Mutations in a minibinder against an S4 domain protein

The starting design is a helical minibinder of 80 residues that rests its third and fourth helices, and the loop between them, against an RNA-binding S4 domain-containing protein from Alphaproteobacteria.

Target sequence: MRRPEESPPERLRIDVWLWRARVARTRALAVGLVQSGHVRVNGQRVRAPGHGLKRGDVLTIALSAAVRVLRVAEFGERRGPAAEAQALFEELGDGDGRLA

Starting design: GDEENEKYMDILIELVKKYGREDKKLAKKLLRIFLSIVKKVKSQEIRDDYMNKMVEAQDEQELLKDPSFGELFLKYHEEQ

This is the structural model for those sequences.
């Protein structure tokens, strides 16, 4: 069995990350948000759900009630409880960036 | 009821797993039928579980390159 201290992955696909971070309730929703143009990475719109995020990337996520701005801190290994999910990112937004 | 709908959804997921890579039009037709059924399930937990199962069943290459999957998924979510 491989040891857990082997190098962590340098990238994680964006749809998996959004699901692990609990930004999207399901992976299907994460795919939907990305493919419909609701997500920017470092200012650039991303439509590929397999896009590889890096630690430090800044995501802007346009949700129906709000816009969230998140810096990717970690990838995690699963979709865990809310406290675990909150460790995957740093919230940068002011909290009420509604979609125009 | 929900139990009968879950049986149909299980069947649709298996058909997508078996035939969806080889026939992308079939995979999307099966997805549309699945979505018409899953929206009738009362439990959000069960709906979310089935949505995750269906996305995992899709051919990954087709999922990545065809934006119509995302359109169907987002529309479903917005209707909830």
């Amino acid at each position: 069995m491989r040891r857990p201290e082997e190098s962590p992955p340098e990238r994680l696909r964006i749809d998996v990350w959004l699901w692990r971070a609990r930004v999207a309730r399901t992976r299907a929703l994460a795919v939907g948000l990305v493919q419909s143009g609701h997500v920017r990475v470092n200012g650039q719109r991303v439509r590929a759900p397999g896009h590889g995020l890096k630690r430090g990337d800044v995501l802007t996520i346009a949700l129906s009630a709000a816009v969230r701005v998140l810096r990717v801190a970690e990838f995690g290994e699963r979709r865990g409880p809310a406290a675990e999910a909150q460790a995957l990112f740093e919230e940068l937004g002011d909290g009420d960036g509604r979609l125009a | 009821g929900d139990e009968e709908n879950e049986k149909y959804m299980d069947i649709l997921i298996e058909l997508v797993k078996k035939y969806g890579r080889e026939d992308k039009k079939l995979a999307k037709k099966l997805l549309r039928i699945f979505l018409s059924i899953v929206k009738k399930v009362k439990s959000q937990e069960i709906r979310d579980d089935y949505m995750n199962k269906m996305v995992e069943a899709q051919d990954e290459q087709e999922l990545l390159k065809d934006p119509s999957f995302g359109e169907l998924f987002l529309k479903y979510h917005e209707e909830q």

On binder helix 3, Gln44 lies against target Arg25, Asp48 forms a salt bridge with that arginine, and Asn52 hydrogen-bonds to the backbone of target Arg27. Binder Val55 touches target Arg27 and Ala28, while binder Glu60 pairs with target Arg13 and Arg27. On helix 4, Phe73, Leu74 and His77 cover the target's Ala28, Leu29, Val31 and Gly32.

All structures here, and all gains, losses and ties, are computed rather than measured. Each mutant is made from and compared with the baseline, the best design so far. Mutations always refer to binder residues.

1. Is p.Glu56Gly predicted to help or hurt? It hurts badly. Glu56 on helix 3 has no lasting contact with the target, yet the mutant cannot be placed on the target with confidence. The contacts do not explain this, though glycine's flexible backbone may destabilize a helix that carries much of the interface.

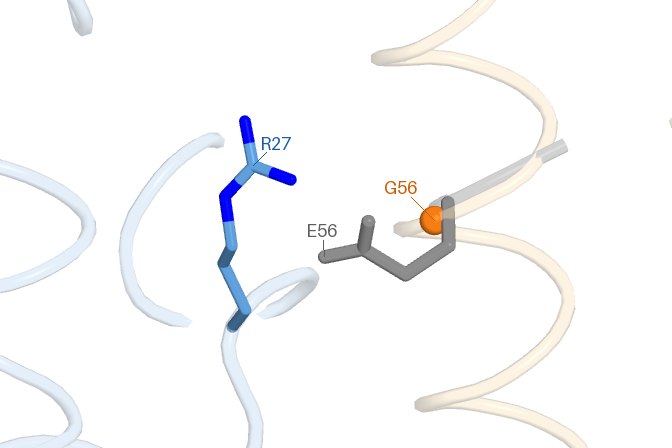
Close-up of p.Glu56Gly on the baseline's pose, with the old side chain in gray, the new residue in orange and target Arg27 in blue. Here and below, any dashes link polar atoms that lie close in one sampled model; some don't hold up in repeat predictions, and the text doesn't count them.

2. If we make p.Asp66Gln, do we lose predicted affinity? Yes, it falls sharply. Asp66, in the loop before helix 4, only grazes target Gln35, and with glutamine no reliable binding arrangement emerges. So light a contact hardly accounts for the loss; perhaps the longer side chain suits the loop's shape poorly.

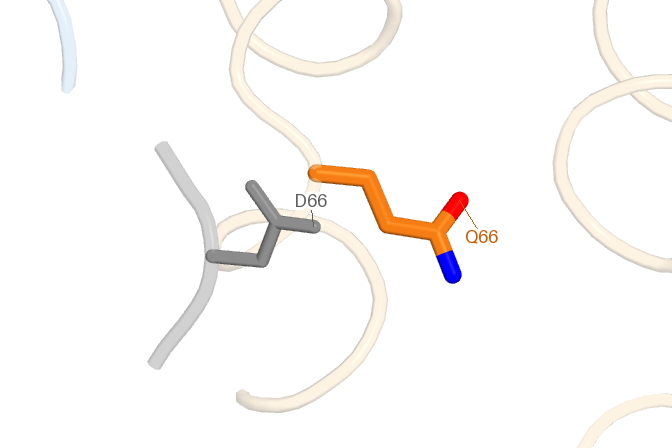
The site of p.Asp66Gln on the baseline's pose, with no target residue near enough to draw.

3. How does p.Phe73Tyr fare against the target in the prediction, compared with the baseline? It fares far worse. Phe73 on helix 4 rests against target Ala28 and Val31, whereas the mutant's placement is uncertain. Tyrosine adds a hydroxyl, for which this nonpolar patch may offer neither room nor a hydrogen-bond partner.

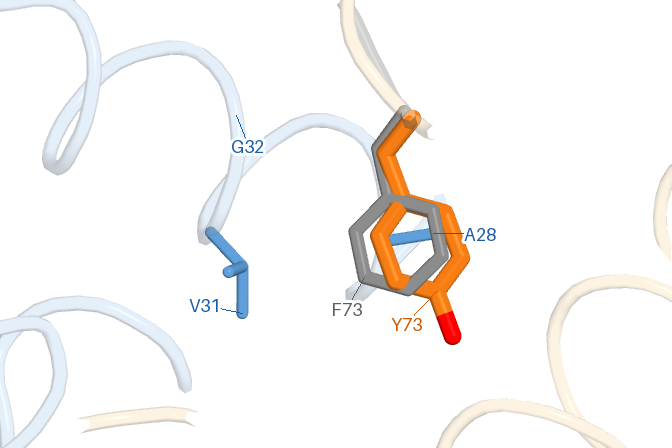
The p.Phe73Tyr mutant on the baseline's pose, beside target Ala28, Val31 and Gly32.

4. Would p.Asp48Ala be expected to bind more weakly than the baseline, or more strongly? Much more weakly. Asp48 on helix 3 lies against target Arg25 and Thr26 and pairs its negative charge with the arginine. Alanine cannot make that salt bridge, a likely reason the mutant has no dependable fit.

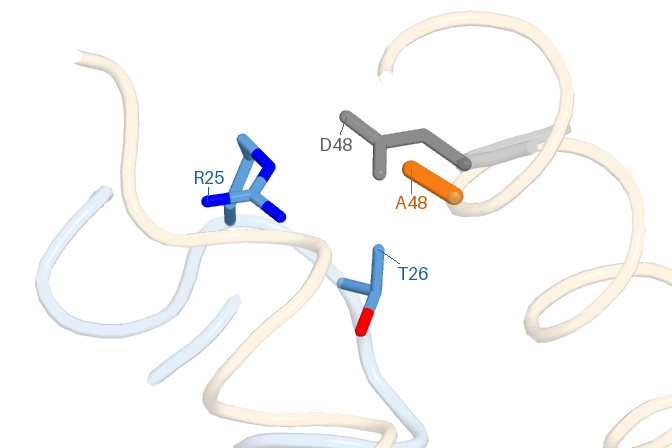
The p.Asp48Ala mutant on the baseline's pose, with target Arg25 and Thr26.

5. Does p.Asp66Arg make this a better binder, as modelled? No, a far worse one. Aspartate's light touch on target Gln35 gives way to an uncertain complex. Arginine reverses the charge, but neutral glutamine also fares badly, so a long side chain in this loop may be the shared problem.

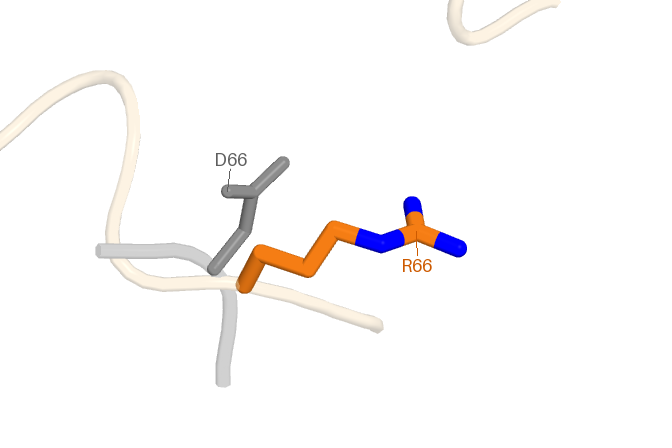
The site of p.Asp66Arg on the baseline's pose, with no target residue in drawing range.

6. Up, down or flat: how does p.Val55Arg affect predicted binding? Down. Val55 on helix 3 fits against target Arg27 and Ala28, and the mutant has no well-defined position. A long, positive side chain probably crowds this spot and may be repelled by target Arg27.

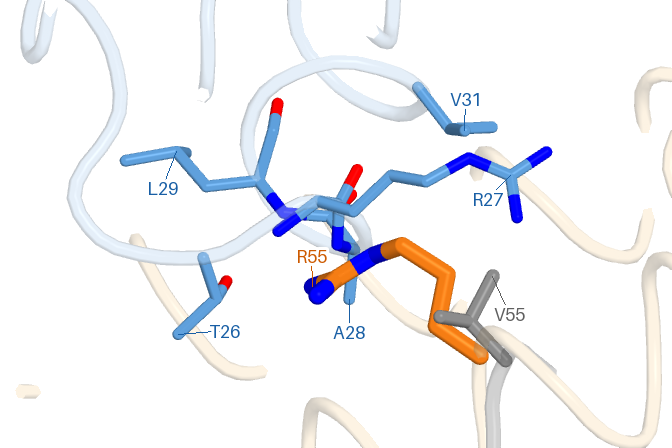
The p.Val55Arg mutant on the baseline's pose, near target Thr26, Arg27, Ala28, Leu29 and Val31.

7. Does p.Glu60Trp help or hurt computed binding? It hurts. Glu60 on helix 3 forms salt bridges with target Arg13 and Arg27, although it also lies near the like charge of target Asp15. With tryptophan the docking becomes doubtful, suggesting that losing the attraction, or adding bulk, outweighs any relief from repulsion.

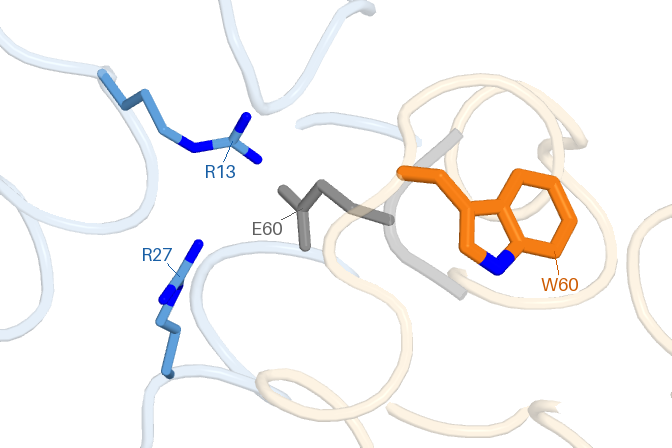
Close-up of p.Glu60Trp with target Arg13 and Arg27.

8. If we make p.Met51Leu, do we lose predicted affinity? No, we gain a great deal, and this mutant becomes the baseline. Like methionine, leucine at this helix 3 position only brushes target Thr26 and Ala28, but contacts shift elsewhere. Binder Val55 now reaches target Val31, and binder Asp59 takes over from Glu60 in the salt bridges to target Arg13 and Arg27. The backbone hydrogen bond between binder Leu63 and target Gln35 is lost. Branched, less flexible leucine may help seat the helix more favorably.

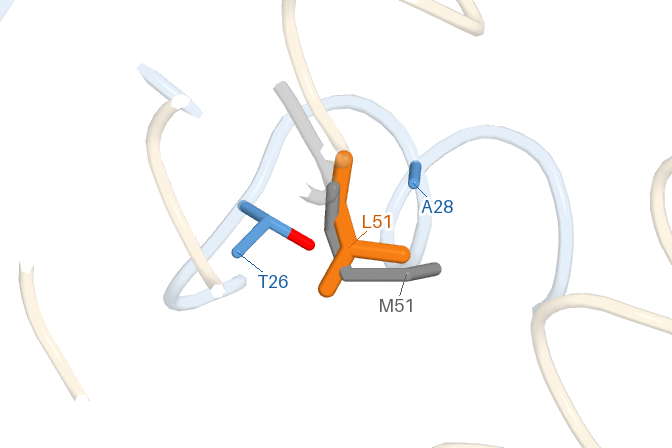
Close-up of p.Met51Leu with target Thr26 and Ala28.

9. How is p.Asp66Gly predicted to fare compared with the new baseline? About equally, so it is not carried forward. Where aspartate skims target Gln35, glycine makes a backbone hydrogen bond to it, but binder Pro67 loses its contact with the same residue. These changes may cancel. The tolerance of glycine suggests that the loop, at least in this baseline, does not need a negative charge here.

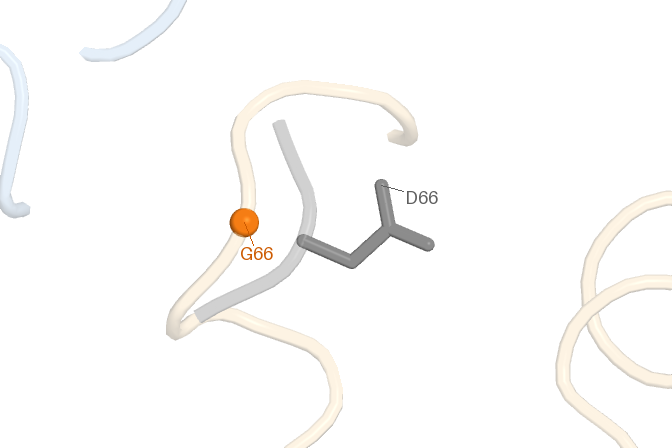
The site of p.Asp66Gly, with no target residue close enough to show.

10. Would p.Asn52Asp be expected to bind more weakly than the baseline, or more strongly? Far more weakly. Asn52 on helix 3 hydrogen-bonds to the backbone of target Arg27, while the mutant finds no convincing fit. Aspartate is similar in size but lacks the amide that donates hydrogen bonds, so it may break this link and leave a charge poorly accommodated.

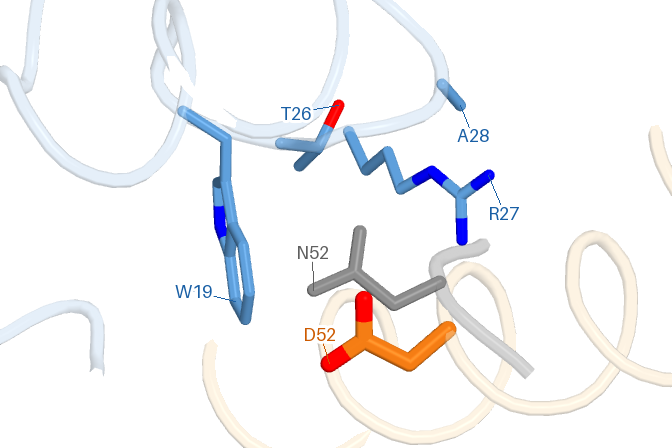
The p.Asn52Asp mutant on the baseline's pose, with target Trp19, Thr26, Arg27 and Ala28.

11. Does p.Phe73Arg make this a better binder in the prediction? No, a much worse one. In this baseline Phe73 leans on target Ala28; with arginine, the complex is poorly defined. Taken with the tyrosine result, this suggests that the site favors a wholly nonpolar side chain.

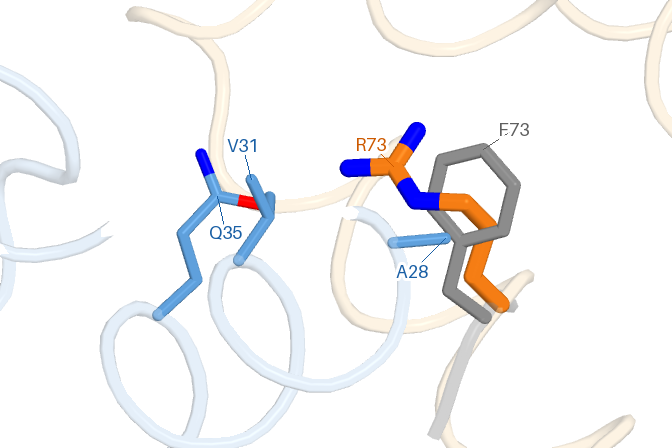
The p.Phe73Arg mutant on the baseline's pose, beside target Ala28, Val31 and Gln35.

12. Up, down or flat: where does p.Leu72Met send computed binding? Up, and it joins p.Met51Leu in the baseline. Neither residue at this helix 4 position keeps a steady hold on the target, so the contacts leave the gain unexplained. Flexible methionine might improve packing within the binder.

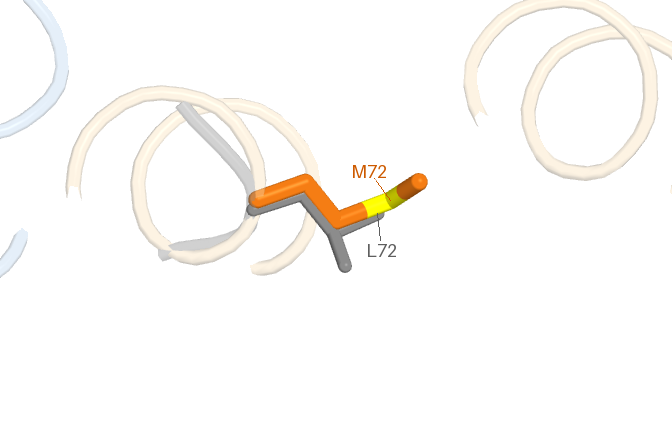
The site of p.Leu72Met, with no target residue near enough to draw.

13. Is p.Gly70Val predicted to help or hurt? It hurts greatly. Gly70 on helix 4 makes a backbone hydrogen bond with target Gln35, and the valine mutant has no trustworthy placement. Glycine probably allows the binder and target helices to approach closely, which a branched side chain would obstruct.

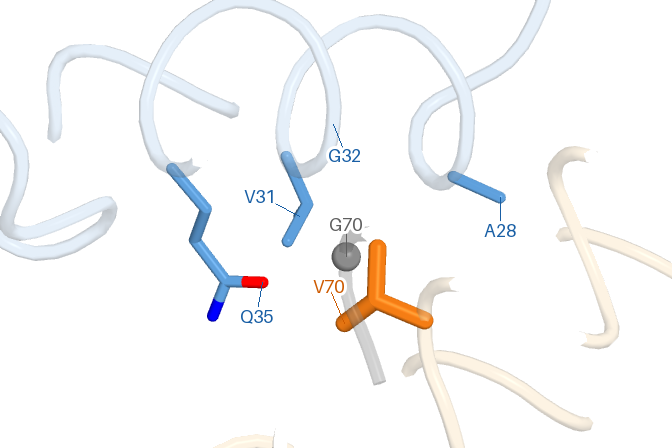
Close-up of p.Gly70Val with target Ala28, Val31, Gly32 and Gln35.

14. If we make p.Val55Glu, do we lose modelled affinity? Yes, it falls steeply. Val55 now nestles against target Arg27, Ala28 and Val31, and glutamate leaves the binding arrangement in doubt. Despite the nearby arginine, a negative charge is unwelcome just as a positive one is, suggesting that nonpolar contact matters here.

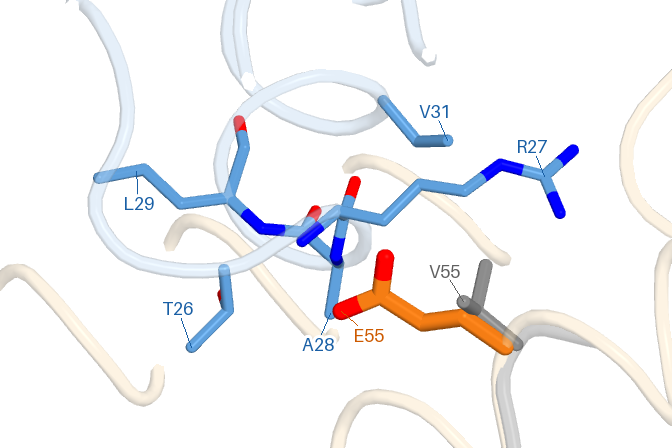
The p.Val55Glu mutant on the baseline's pose, near target Thr26, Arg27, Ala28, Leu29 and Val31.

15. How does p.Val55Trp fare in the prediction, compared with the baseline? It fares far worse. Valine's fit against target Arg27, Ala28 and Val31 gives way to an unreliable placement. Tryptophan is largely nonpolar but much bigger, so the site appears to limit size as well as charge.

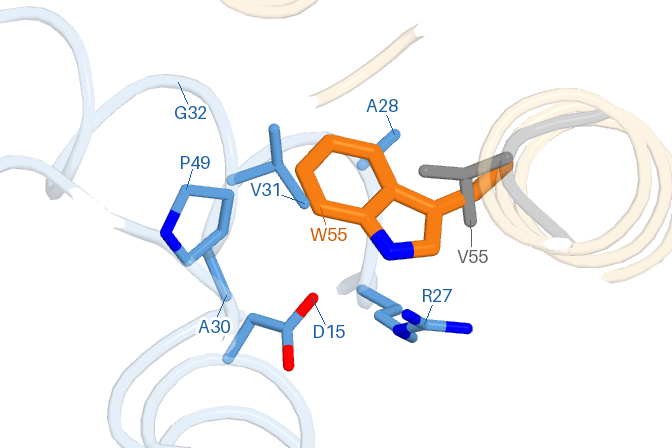
The p.Val55Trp mutant on the baseline's pose, among target residues including Arg27, Ala28, Val31 and Pro49.

16. Would p.Ile37Val be expected to bind more weakly than the baseline, or more strongly? More strongly, and the mutation is kept. Position 37 lies on helix 2, where neither residue makes lasting contact with the target. The contacts offer no explanation, although trimming a methyl group might let the binder's helices settle together differently.

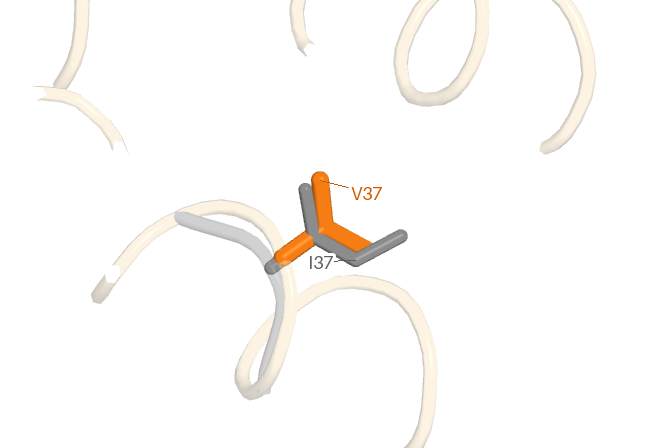
The site of p.Ile37Val, with no target residue in drawing range.

The best design overall combines p.Ile37Val, p.Met51Leu and p.Leu72Met. It is predicted to be far better than the start, and its interface is modelled with confidence.

Final design: GDEENEKYMDILIELVKKYGREDKKLAKKLLRIFLSVVKKVKSQEIRDDYLNKMVEAQDEQELLKDPSFGEMFLKYHEEQ

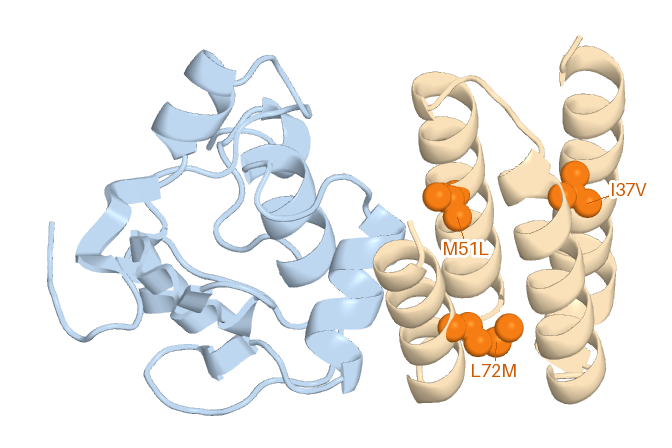
The whole final complex, with the target in pale blue, the binder in pale orange and the side chains that differ from the start as orange spheres.

Against this target, the predictions favor acidic binder residues facing its arginines: Asp48 for target Arg25, and Asp59 (Glu60 at the start) for target Arg13 and Arg27. Between them, they favor a neutral amide at binder position 52 for the backbone of target Arg27, and a compact, nonpolar valine at 55 against target Arg27, Ala28 and Val31.

On helix 4, they favor Gly70 beside target Gln35 and the nonpolar ring of Phe73 on target Ala28. Binder Leu64, Pro67, Leu74 and His77 complete the interface, though no mutant tests them. Leu51, Met72 and Val37 are preferred despite little or no target contact, possibly because they support the binding helices.

The predictions disfavor removing the acids that pair with target arginines, placing a charge at binder positions 52, 55 or 73, adding a hydroxyl at 73, and adding bulk at 55 or 70. They also weigh against glycine at helical position 56 and long side chains at loop position 66.